Editing a minibinder against a CopG domain protein

The binder covers a long, mostly helical stretch of its target, a ribbon-helix-helix CopG domain-containing protein from Virgibacillus. Leucines, valines and aromatic rings line this surface, interspersed with charged side chains, and the 94-residue minibinder lays two helices along it. Every structure and binding outcome here is predicted by computation, and none is measured.

Target sequence: MEIKIRDVDPTIVKRIDQNAKDKGLSRNAYLKQQLESFAIINGVKNDRVWFEEVLRQVREVLESNYYRLEQLEKQHERVLFLLSLITNVDMEDVHAFLGRQ

Starting binder: SKLKKEAISEAEEMKEQTIEQYKEAQYLFKFLENIPDKILSDDDDDDDDDDDDDDEIIELIELVKKLIEQMMRRLRTYIYEFSQILFLLKILKN

Here is the predicted structure of the unmutated complex.
């Protein structure tokens, strides 16, 4: 069965062609996949899949940020050690002076 | 001294990195706050067998938000401590 769509903005068509090329698909194959996602697959399932992909990406960014935070904590200790050397004050006293629990 | 200048440069760099990391965390938190409202606006179909799955996703979002809040609190503490270190280092005599 064939579907024809008329009067599509050339800018939108260009974007569709770029998206298809990025996936290694022809325009028709790409559009067919999008139509199946839109019309044939349950809208609740599509929202869930999209949502799970978003959460997966957020999880990866969060894990990267926690790794960076861990590195920051190590560098903070190094800076405190430099301060200890400059002031000739023990690390225990440096920690007490700058930050209380 | 040379150690003092090194410590100031490193503390300034780390403070800037900490502020940037805080802004990224804040952006992620705000992004997650908007997701549940979007899902709730589409739930008028009464054939939902997936209610338990929706609750799990909402709970996961809230867990991630809590982890981000913990990270933001720790980052704020480091921003403050680097600021204190810089103040002390800069008032020390050349």
């Amino acid at each position: 069965m064939e579907i024809k769509i008329r009067d599509v903005d050339p800018t939108i068509v260009k974007r569709i062609d770029q998206n298809a090329k990025d996936k290694g698909l022809s325009r028709n194959a790409y559009l067919k996949q999008q139509l199946e996602s839109f019309a044939i697959i349950n809208g609740v399932k599509n929202d869930r899949v999209w949502f799970e992909e978003v959460l997966r990406q957020v999880r990866e960014v969060l894990e990267s940020n926690y790794y960076r935070l861990e590195q920051l904590e190590k560098q903070h200790e190094r800076v405190l050690f430099l301060l200890s050397l400059i002031t000739n004050v023990d690390m225990e006293d440096v920690h007490a002076f700058l930050g209380r629990q | 001294s040379k150690l003092k200048k090194e410590a100031i440069s490193e503390a300034e760099e780390m403070k800037e990195q900490t502020i940037e990391q805080y802004k990224e965390a804040q952006y992620l938190f705000k992004f997650l706050e908007n997701i549940p409202d979007k899902i709730l606006s589409d739930d008028d179909d009464d054939d939902d067998d997936d209610d338990d799955d929706d609750d799990e996703i909402i709970e996961l979002i809230e867990l991630v938000k809590k982890l981000i809040e913990q990270m933001m609190r720790r980052l704020r503490t480091y921003i403050y401590e680097f600021s204190q270190i810089l103040f002390l280092l800069k008032i020390l005599k050349n």

All edits are in the binder. Each candidate is built on the best design so far and compared with it.

1. The first candidate has leucine in place of Gln21, a first-helix residue that hydrogen-bonds to the backbone of target Asn65 and rests against Arg68. The modelled interaction gets stronger, and the edit is kept. Leucine touches both residues and also reaches target Leu69, so added nonpolar contact probably outweighs the lost hydrogen bond.

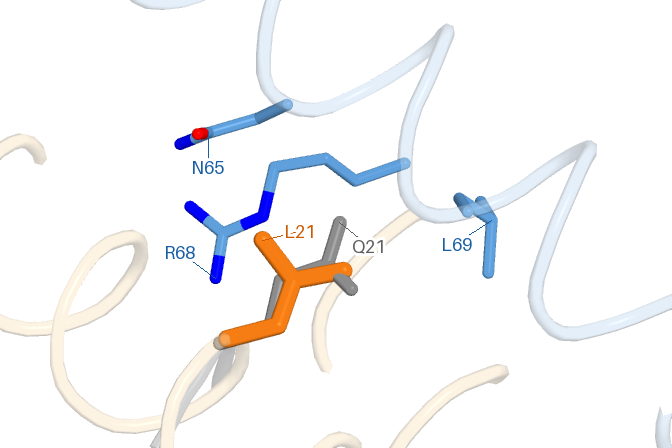
Leucine in place of Gln21 by target Asn65, Arg68 and Leu69, with the old side chain gray, the new one orange and target residues blue. Here and below, any dashes link polar atoms that lie close in one sampled model; the text counts only contacts that most of the models share.

2. In the second helix, asparagine goes in place of Met71, which lies against target Asn65 and Tyr66. The candidate is far inferior by the score, and the binder cannot be placed with confidence. A short polar amide is probably a poor substitute for methionine's long, greasy chain.

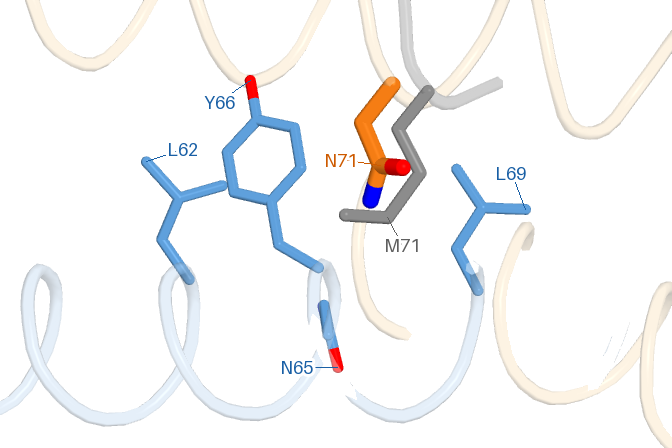
Asparagine in place of Met71, with target Leu62, Asn65, Tyr66 and Leu69.

3. Asparagine in place of Met71 now comes with aspartate for Leu67, lysine for Arg76 and glutamine for Glu81. Leu67 has a backbone hydrogen bond with target Tyr66, Glu81 bonds to target His76, and Arg76 has no regular partner. The modelled interaction gets much weaker. Gln81 keeps its bond, but Asp67 loses hold and Asn71 only grazes the target. The previous candidate suggests that Asn71 could suffice to explain this.

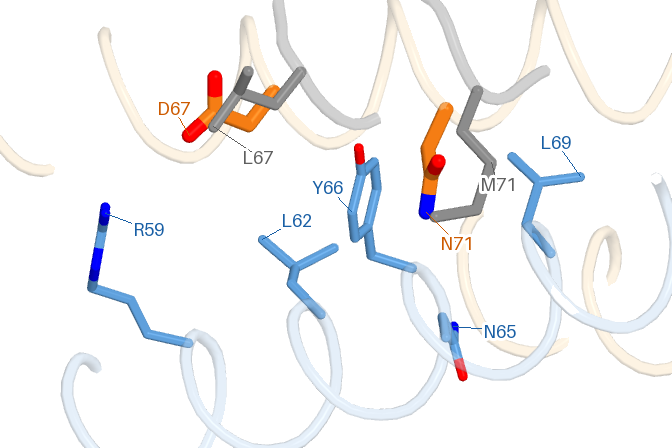
Asparagine in place of Met71 and aspartate in place of Leu67, near target Leu62, Asn65 and Tyr66.

4. This candidate puts tryptophan in place of Thr18, which touches target Leu72, and aspartate in place of Glu24, which forms a salt bridge with target Arg68. By the score it is far inferior, and no reliable binding arrangement emerges. Tryptophan may crowd the interface, or aspartate may fall short of the arginine.

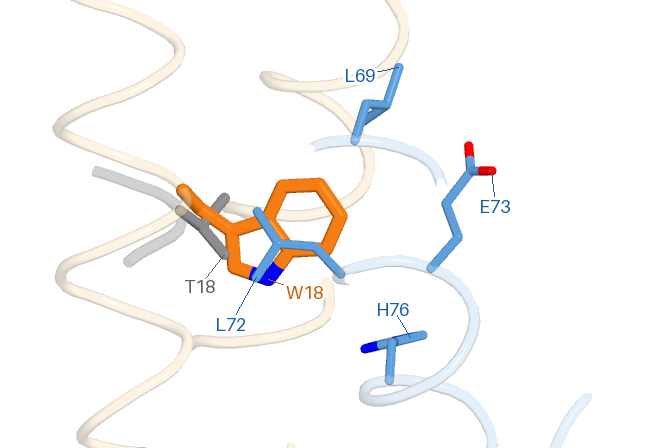
Tryptophan in place of Thr18, with target Leu69, Leu72, Glu73 and His76.

5. Next come methionine in place of Gln17, tyrosine for Asp54, lysine for Leu60 and leucine for Val64. Leu60 sits on target Leu55, Gln17 skims Leu72, Val64 skims Val58 and Leu62, and Asp54 has no lasting contact. The modelled interaction strengthens, and all four edits carry forward. Lys60 still covers target Leu55 while adding a salt bridge to Glu52. Tyr54 meets target Phe51, Leu64 meets Arg59, and Met17 has no steady partner. Any of the new contacts could contribute.

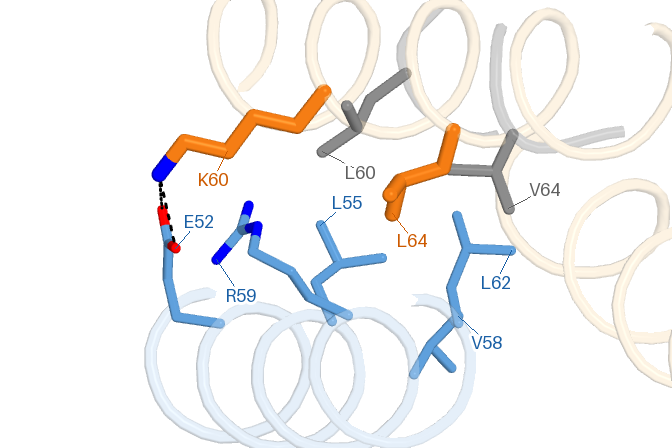
Lysine in place of Leu60 and leucine in place of Val64, near target Glu52, Leu55 and Arg59.

6. Phenylalanine goes in place of Ile85, which nestles among target Val79, Leu80 and Leu98. The result is inferior by the score. The ring adds contacts with target His76 and Leu83, but the binder's Gln84 loses Leu98. Extra bulk may disturb an already good fit.

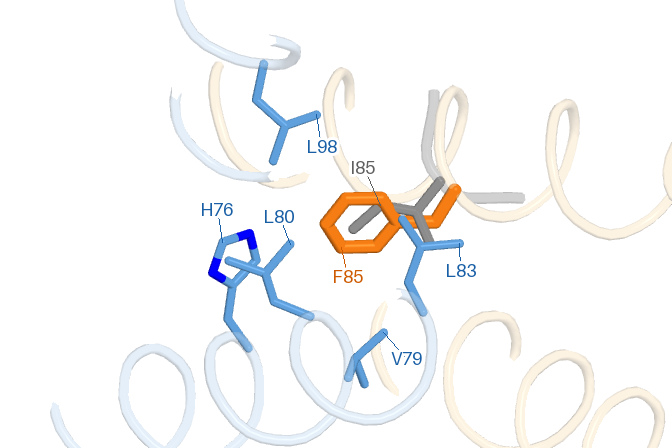
Phenylalanine in place of Ile85, among target His76, Val79, Leu80, Leu83 and Leu98.

7. The single edit here is lysine in place of Glu24, the partner of target Arg68. The modelled interaction weakens. Two positive charges now sit close together, so repulsion has likely replaced the attraction of the salt bridge.

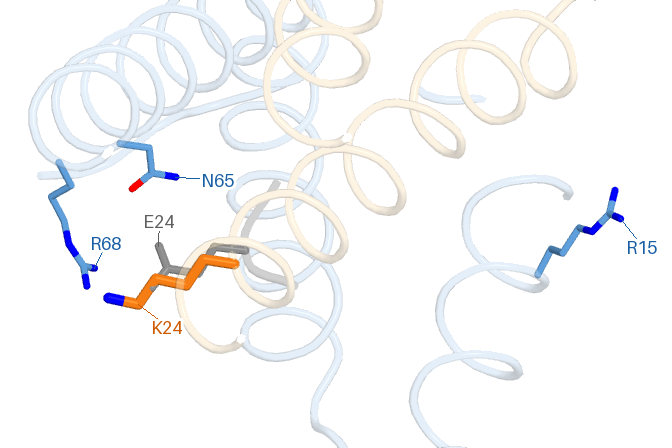
Lysine in place of Glu24, with target Arg15, Asn65 and Arg68.

8. This candidate combines methionine in place of Glu24, leucine for Phe31, valine for Leu32 and phenylalanine for Met71. The old residues contact target Arg68, Val54 and Val58, Val58 again, and Asn65 and Tyr66, respectively. It proves far inferior by the score. Met24 trades the salt bridge for target Val61, Leu31 loses contact, and Val32 stays on Val58. Phe71 reaches target Leu69 while the binder's Leu21 and Leu75 lose it, suggesting that the ring crowds its neighbours, though the other losses may matter too.

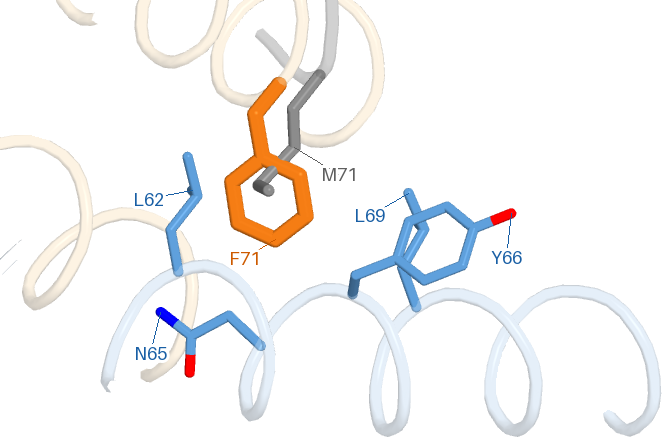
Phenylalanine in place of Met71, with target Leu62, Asn65, Tyr66 and Leu69.

9. Glutamate goes in place of Leu67, which contacts target Leu62 and Tyr66, and tryptophan in place of Tyr78, which touches target Leu69, Leu72 and His76 and hydrogen-bonds to Glu73. The modelled interaction gets weaker. Glu67 gains a salt bridge to target Arg59, but Trp78 gives up the hydrogen bond and His76, and the binder's Phe82 slips off Val79. The larger ring may fit poorly, although neither edit is tested alone.

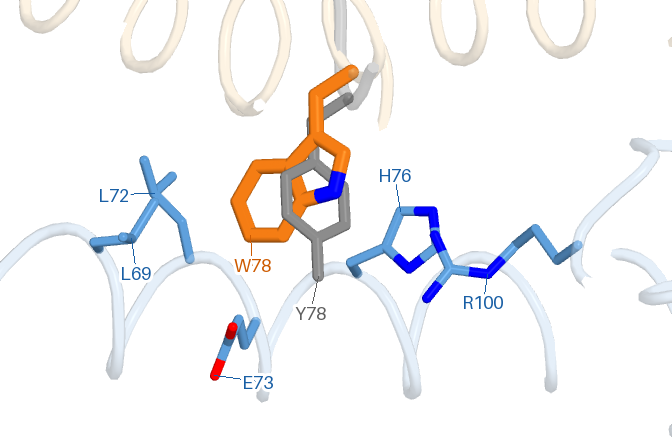
Tryptophan in place of Tyr78, near target Leu69, Leu72, Glu73 and His76.

10. Alanine goes in place of Tyr27, which has no consistent contact with the target. The score is about level, so the edit is not adopted. Alanine touches target Thr11, away from the main surface, and the ring appears to have contributed little.

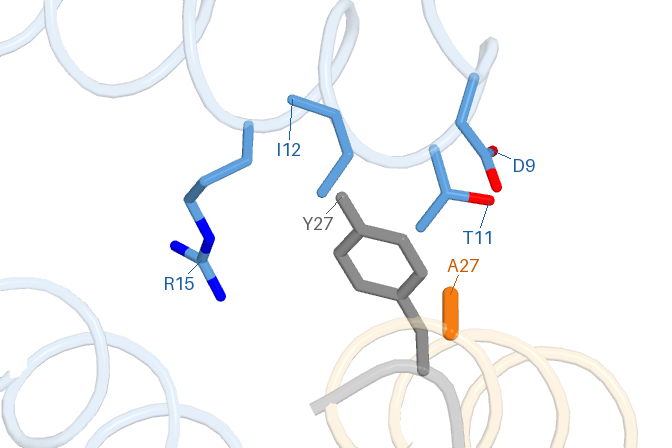
Alanine in place of Tyr27, with target Asp9, Thr11, Ile12 and Arg15.

11. This candidate has threonine in place of Met14, which lies on target Leu72 and Gln75, and asparagine in place of Ile68, which touches target Leu62. It is superior by the score, and both edits are kept. Thr14 retains target Gln75 and Asn68 retains Leu62. The binder's Met17 and Leu21 take over Leu72 from Thr18 and Tyr78, and its Ala11 reaches Val79. The helices may settle more snugly, but which edit helps is unresolved.

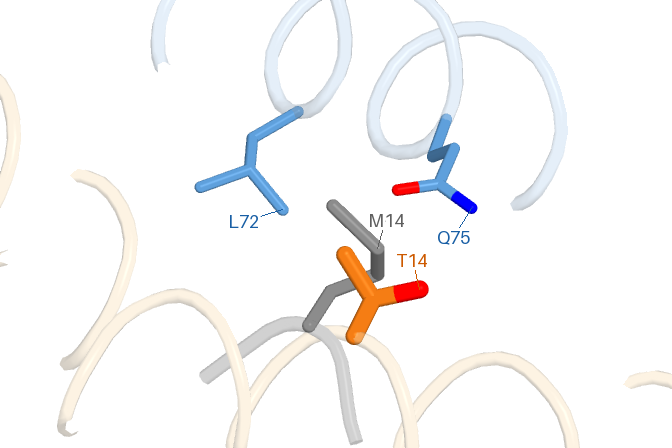
Threonine in place of Met14, beside target Leu72 and Gln75.

12. The edits are phenylalanine in place of Leu32, glycine for Lys60, and tyrosine for both Leu64 and Leu75. Leu32 touches target Val58, Lys60 holds Glu52 and Leu55, Leu64 spans Leu55, Val58 and Arg59, and Leu75 meets Leu69. The modelled interaction becomes far weaker. Both tyrosines add contacts, but glycine forfeits the salt bridge, Phe32 hardly reaches target Val58, and the binder's Leu21 loses Asn65, Leu69 and Leu72. The rings may be prying the surfaces apart.

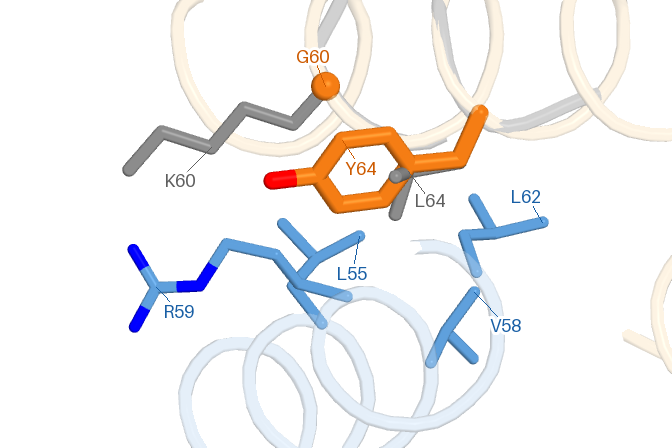
Tyrosine in place of Leu64 and glycine in place of Lys60 near target Leu55, Val58, Arg59 and Leu62, with the old binder overlaid on the new pose.

13. Here tyrosine goes in place of Met17, threonine replaces Leu21, phenylalanine replaces Ile39 and alanine replaces Gln84. Leu21 spans target Asn65, Arg68, Leu69 and Leu72, while Met17 touches Leu72, Ile39 touches Phe51 and Gln84 touches Leu98. The score marks this as far inferior. Both rings extend their contacts, but Ala84 loses its partner and Thr21 reaches neither target leucine. Given the first candidate, losing Leu21 is a plausible contributor.

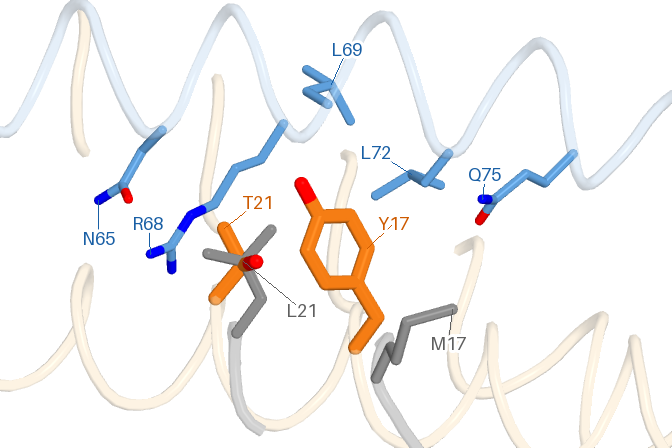
Threonine in place of Leu21 and tyrosine in place of Met17, near target Asn65, Arg68, Leu69 and Leu72.

14. This candidate takes valine in place of Glu24, asparagine for Met71, lysine for Arg74 and lysine for Tyr80. Glu24 and Arg74 form salt bridges with target Arg68 and Glu73, Met71 covers Asn65, Tyr66 and Leu69, and Tyr80 brushes Gln101. The modelled interaction weakens sharply. Both salt bridges vanish, Asn71 makes only glancing contact and Lys80 finds no partner. The earlier single edits at positions 24 and 71 make those the likeliest causes.

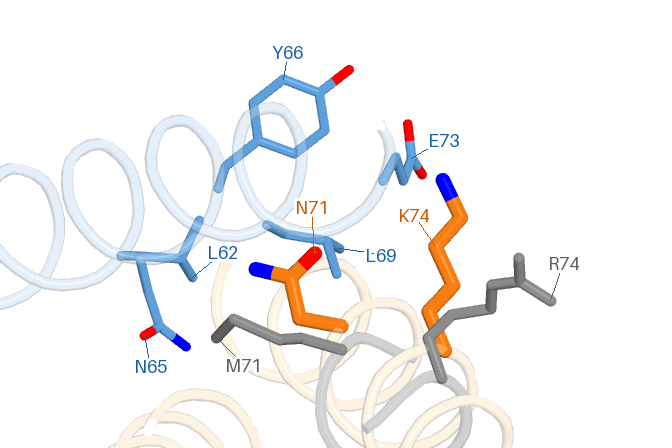
Asparagine in place of Met71 and lysine in place of Arg74, near target Asn65, Tyr66, Leu69 and Glu73.

15. Asparagine goes in place of Met17, with valine for Leu28, tryptophan for Asp53 and methionine for Leu92. Met17 touches target Leu72, Leu28 covers Val58 and Leu62, Asp53 pairs with Arg48, and Leu92 skims Ile86 and Thr87. The modelled interaction is essentially unchanged, and nothing is carried forward. Trp53 spreads over target Asp47, Arg48 and Phe51, and Met92 settles on Thr87, perhaps offsetting the lost salt bridge and looser contacts at positions 17 and 28.

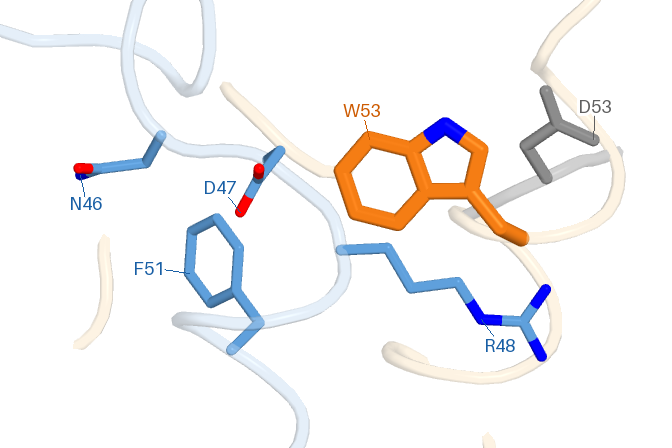
Tryptophan in place of Asp53 near target Asp47, Arg48 and Phe51, with the old binder overlaid on the new pose.

16. The edits are methionine in place of Leu32, serine for Asp53, glutamine for Lys60 and arginine for Ile85. Leu32 touches target Val58, Asp53 and Lys60 pair with Arg48 and Glu52, and Ile85 sits among Val79, Leu80, Leu83 and Leu98. The candidate is greatly inferior by the score. Met32 keeps its contact, but both salt bridges give way to hydrogen bonds, and Arg85 retains only target Leu80. Putting a charge in that greasy patch is probably costly.

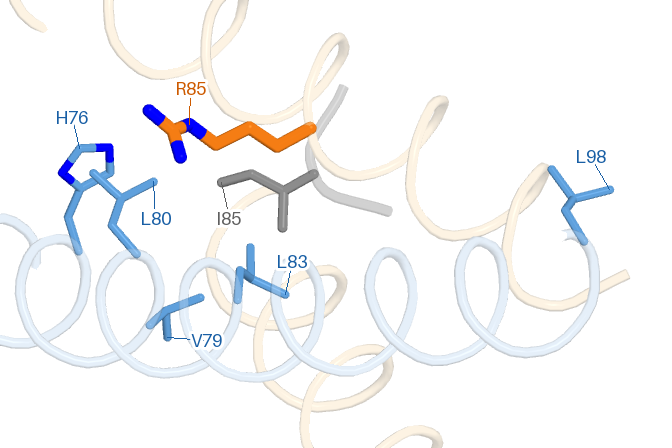
Arginine in place of Ile85, with target His76, Val79, Leu80, Leu83 and Leu98.

17. This candidate has aspartate in place of Glu10, tyrosine for Thr14, valine for Tyr78 and tryptophan for Leu92. Glu10 pairs with target Arg78 and touches Val79, Thr14 meets Gln75, Tyr78 contacts Leu69, Glu73 and His76, and Leu92 skims Ile86 and Thr87. The score hardly moves, and the edits are set aside. Asp10 keeps the salt bridge, Tyr14 adds target Leu72 and a hydrogen bond to Gln75, and Trp92 rests on Thr87. These gains may balance Val78's near loss of contact.

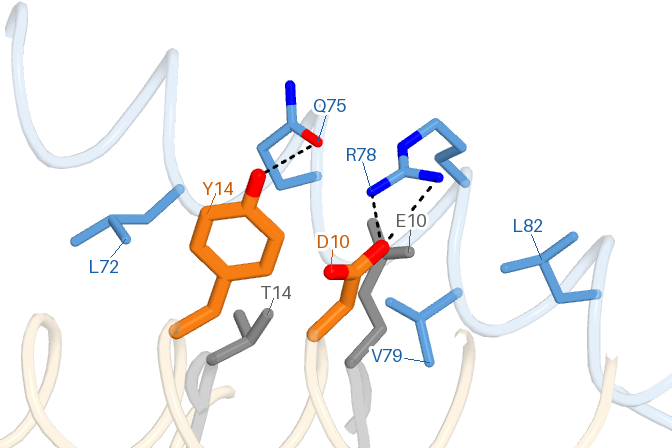
Tyrosine in place of Thr14 and aspartate in place of Glu10, near target Leu72, Gln75, Arg78 and Val79.

18. Aspartate in place of Glu10, the partner of target Arg78, returns with isoleucine for Leu3, phenylalanine for Leu75 and glycine for Glu81. Leu3 touches target Leu85 and Ile86, Leu75 meets Leu69, and Glu81 bonds to His76. The modelled interaction gets much weaker. Asp10 again keeps its salt bridge and Ile3 stays on target Ile86, but glycine loses the hydrogen bond and may loosen the helix. Phe75 reaches target Asn65 and Leu72 while the binder's Leu21 loses Asn65 and Leu69, as it does with Tyr75, which suggests crowding.

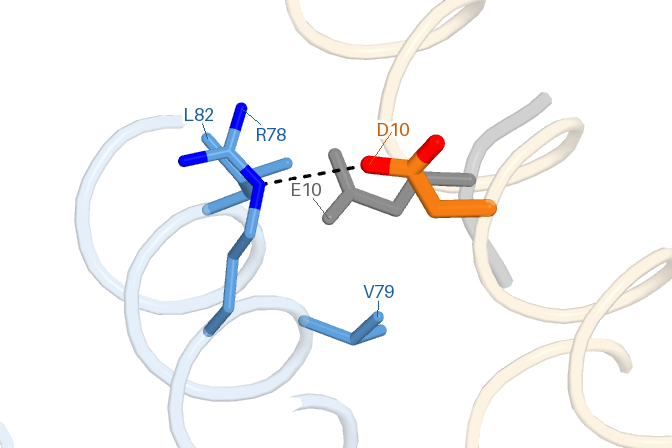
Aspartate in place of Glu10, with target Arg78, Val79 and Leu82.

19. Phenylalanine goes in place of Thr18, with tryptophan for both Glu24 and Asn68, and arginine for Ile57. Thr18 grazes target Leu72, Glu24 pairs with Arg68, the binder's Asn68 touches target Leu62, and Ile57 lies on Arg48 and Phe51. By the score, the result is inferior. Phe18 and Trp68 broaden their contacts, but Trp24 has no partner and Arg57 brings a positive charge near target Arg48. The poorer charge pairing probably outweighs the added packing.

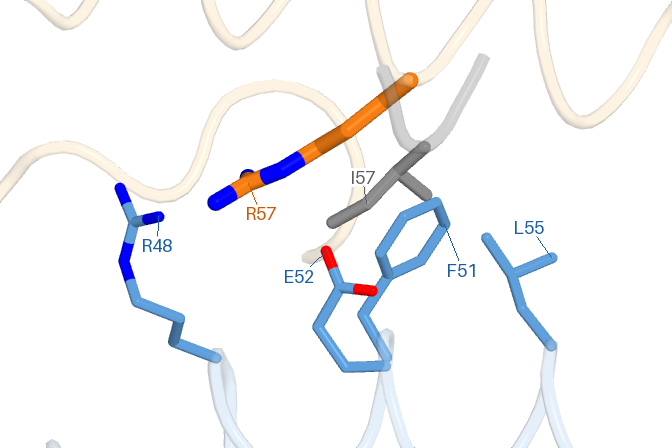
Arginine in place of Ile57, with target Arg48, Phe51, Glu52 and Leu55.

The best design overall is candidate 11, which holds the edits of candidates 1, 5 and 11: Thr14, Met17, Leu21, Tyr54, Lys60, Leu64 and Asn68. Its modelled interaction is far stronger than the starting binder's, and its interface is predicted with confidence.

Final binder: SKLKKEAISEAEETKEMTIELYKEAQYLFKFLENIPDKILSDDDDDDDDDDDDYDEIIEKIELLKKLNEQMMRRLRTYIYEFSQILFLLKILKN

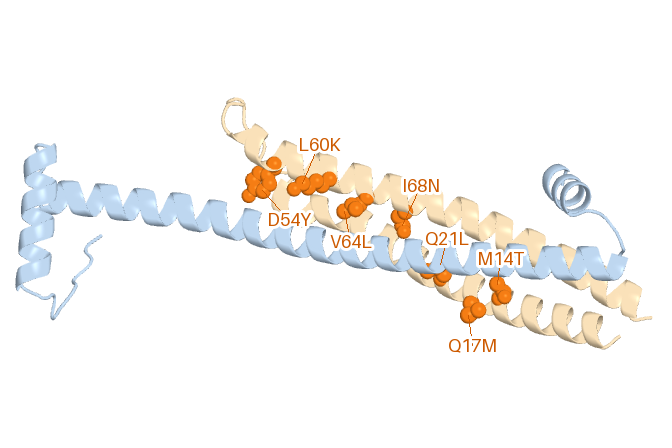
The whole final complex, with the target pale blue, the binder pale orange and side chains that differ from the start as orange spheres.

Against this target, the predictions favor medium-sized nonpolar side chains at the heart of the interface. Binder Leu21 and Met71 cover the region around target Asn65 and Leu69, and Ile85 fills the patch at Val79, Leu80, Leu83 and Leu98. Single edits support all three choices. Leu75 on target Leu69, and Leu64 and Tyr54 toward the Phe51 end, appear to extend this packing, though they change only in combinations.

The predictions also favor complementary charges alongside that core, most clearly binder Glu24 opposite target Arg68, and probably Lys60 opposite Glu52 and an acidic residue at position 10 opposite Arg78. Binder positions 27 and 92 seem tolerant. The changes to avoid are a short polar residue at 71, a ring at 85, a positive charge facing a target arginine and, on less direct evidence, rings at 71 or 75 and a charge at 85. A larger side chain often touches more of the target while its neighbours lose contact, so the fit of the whole helix is the better guide.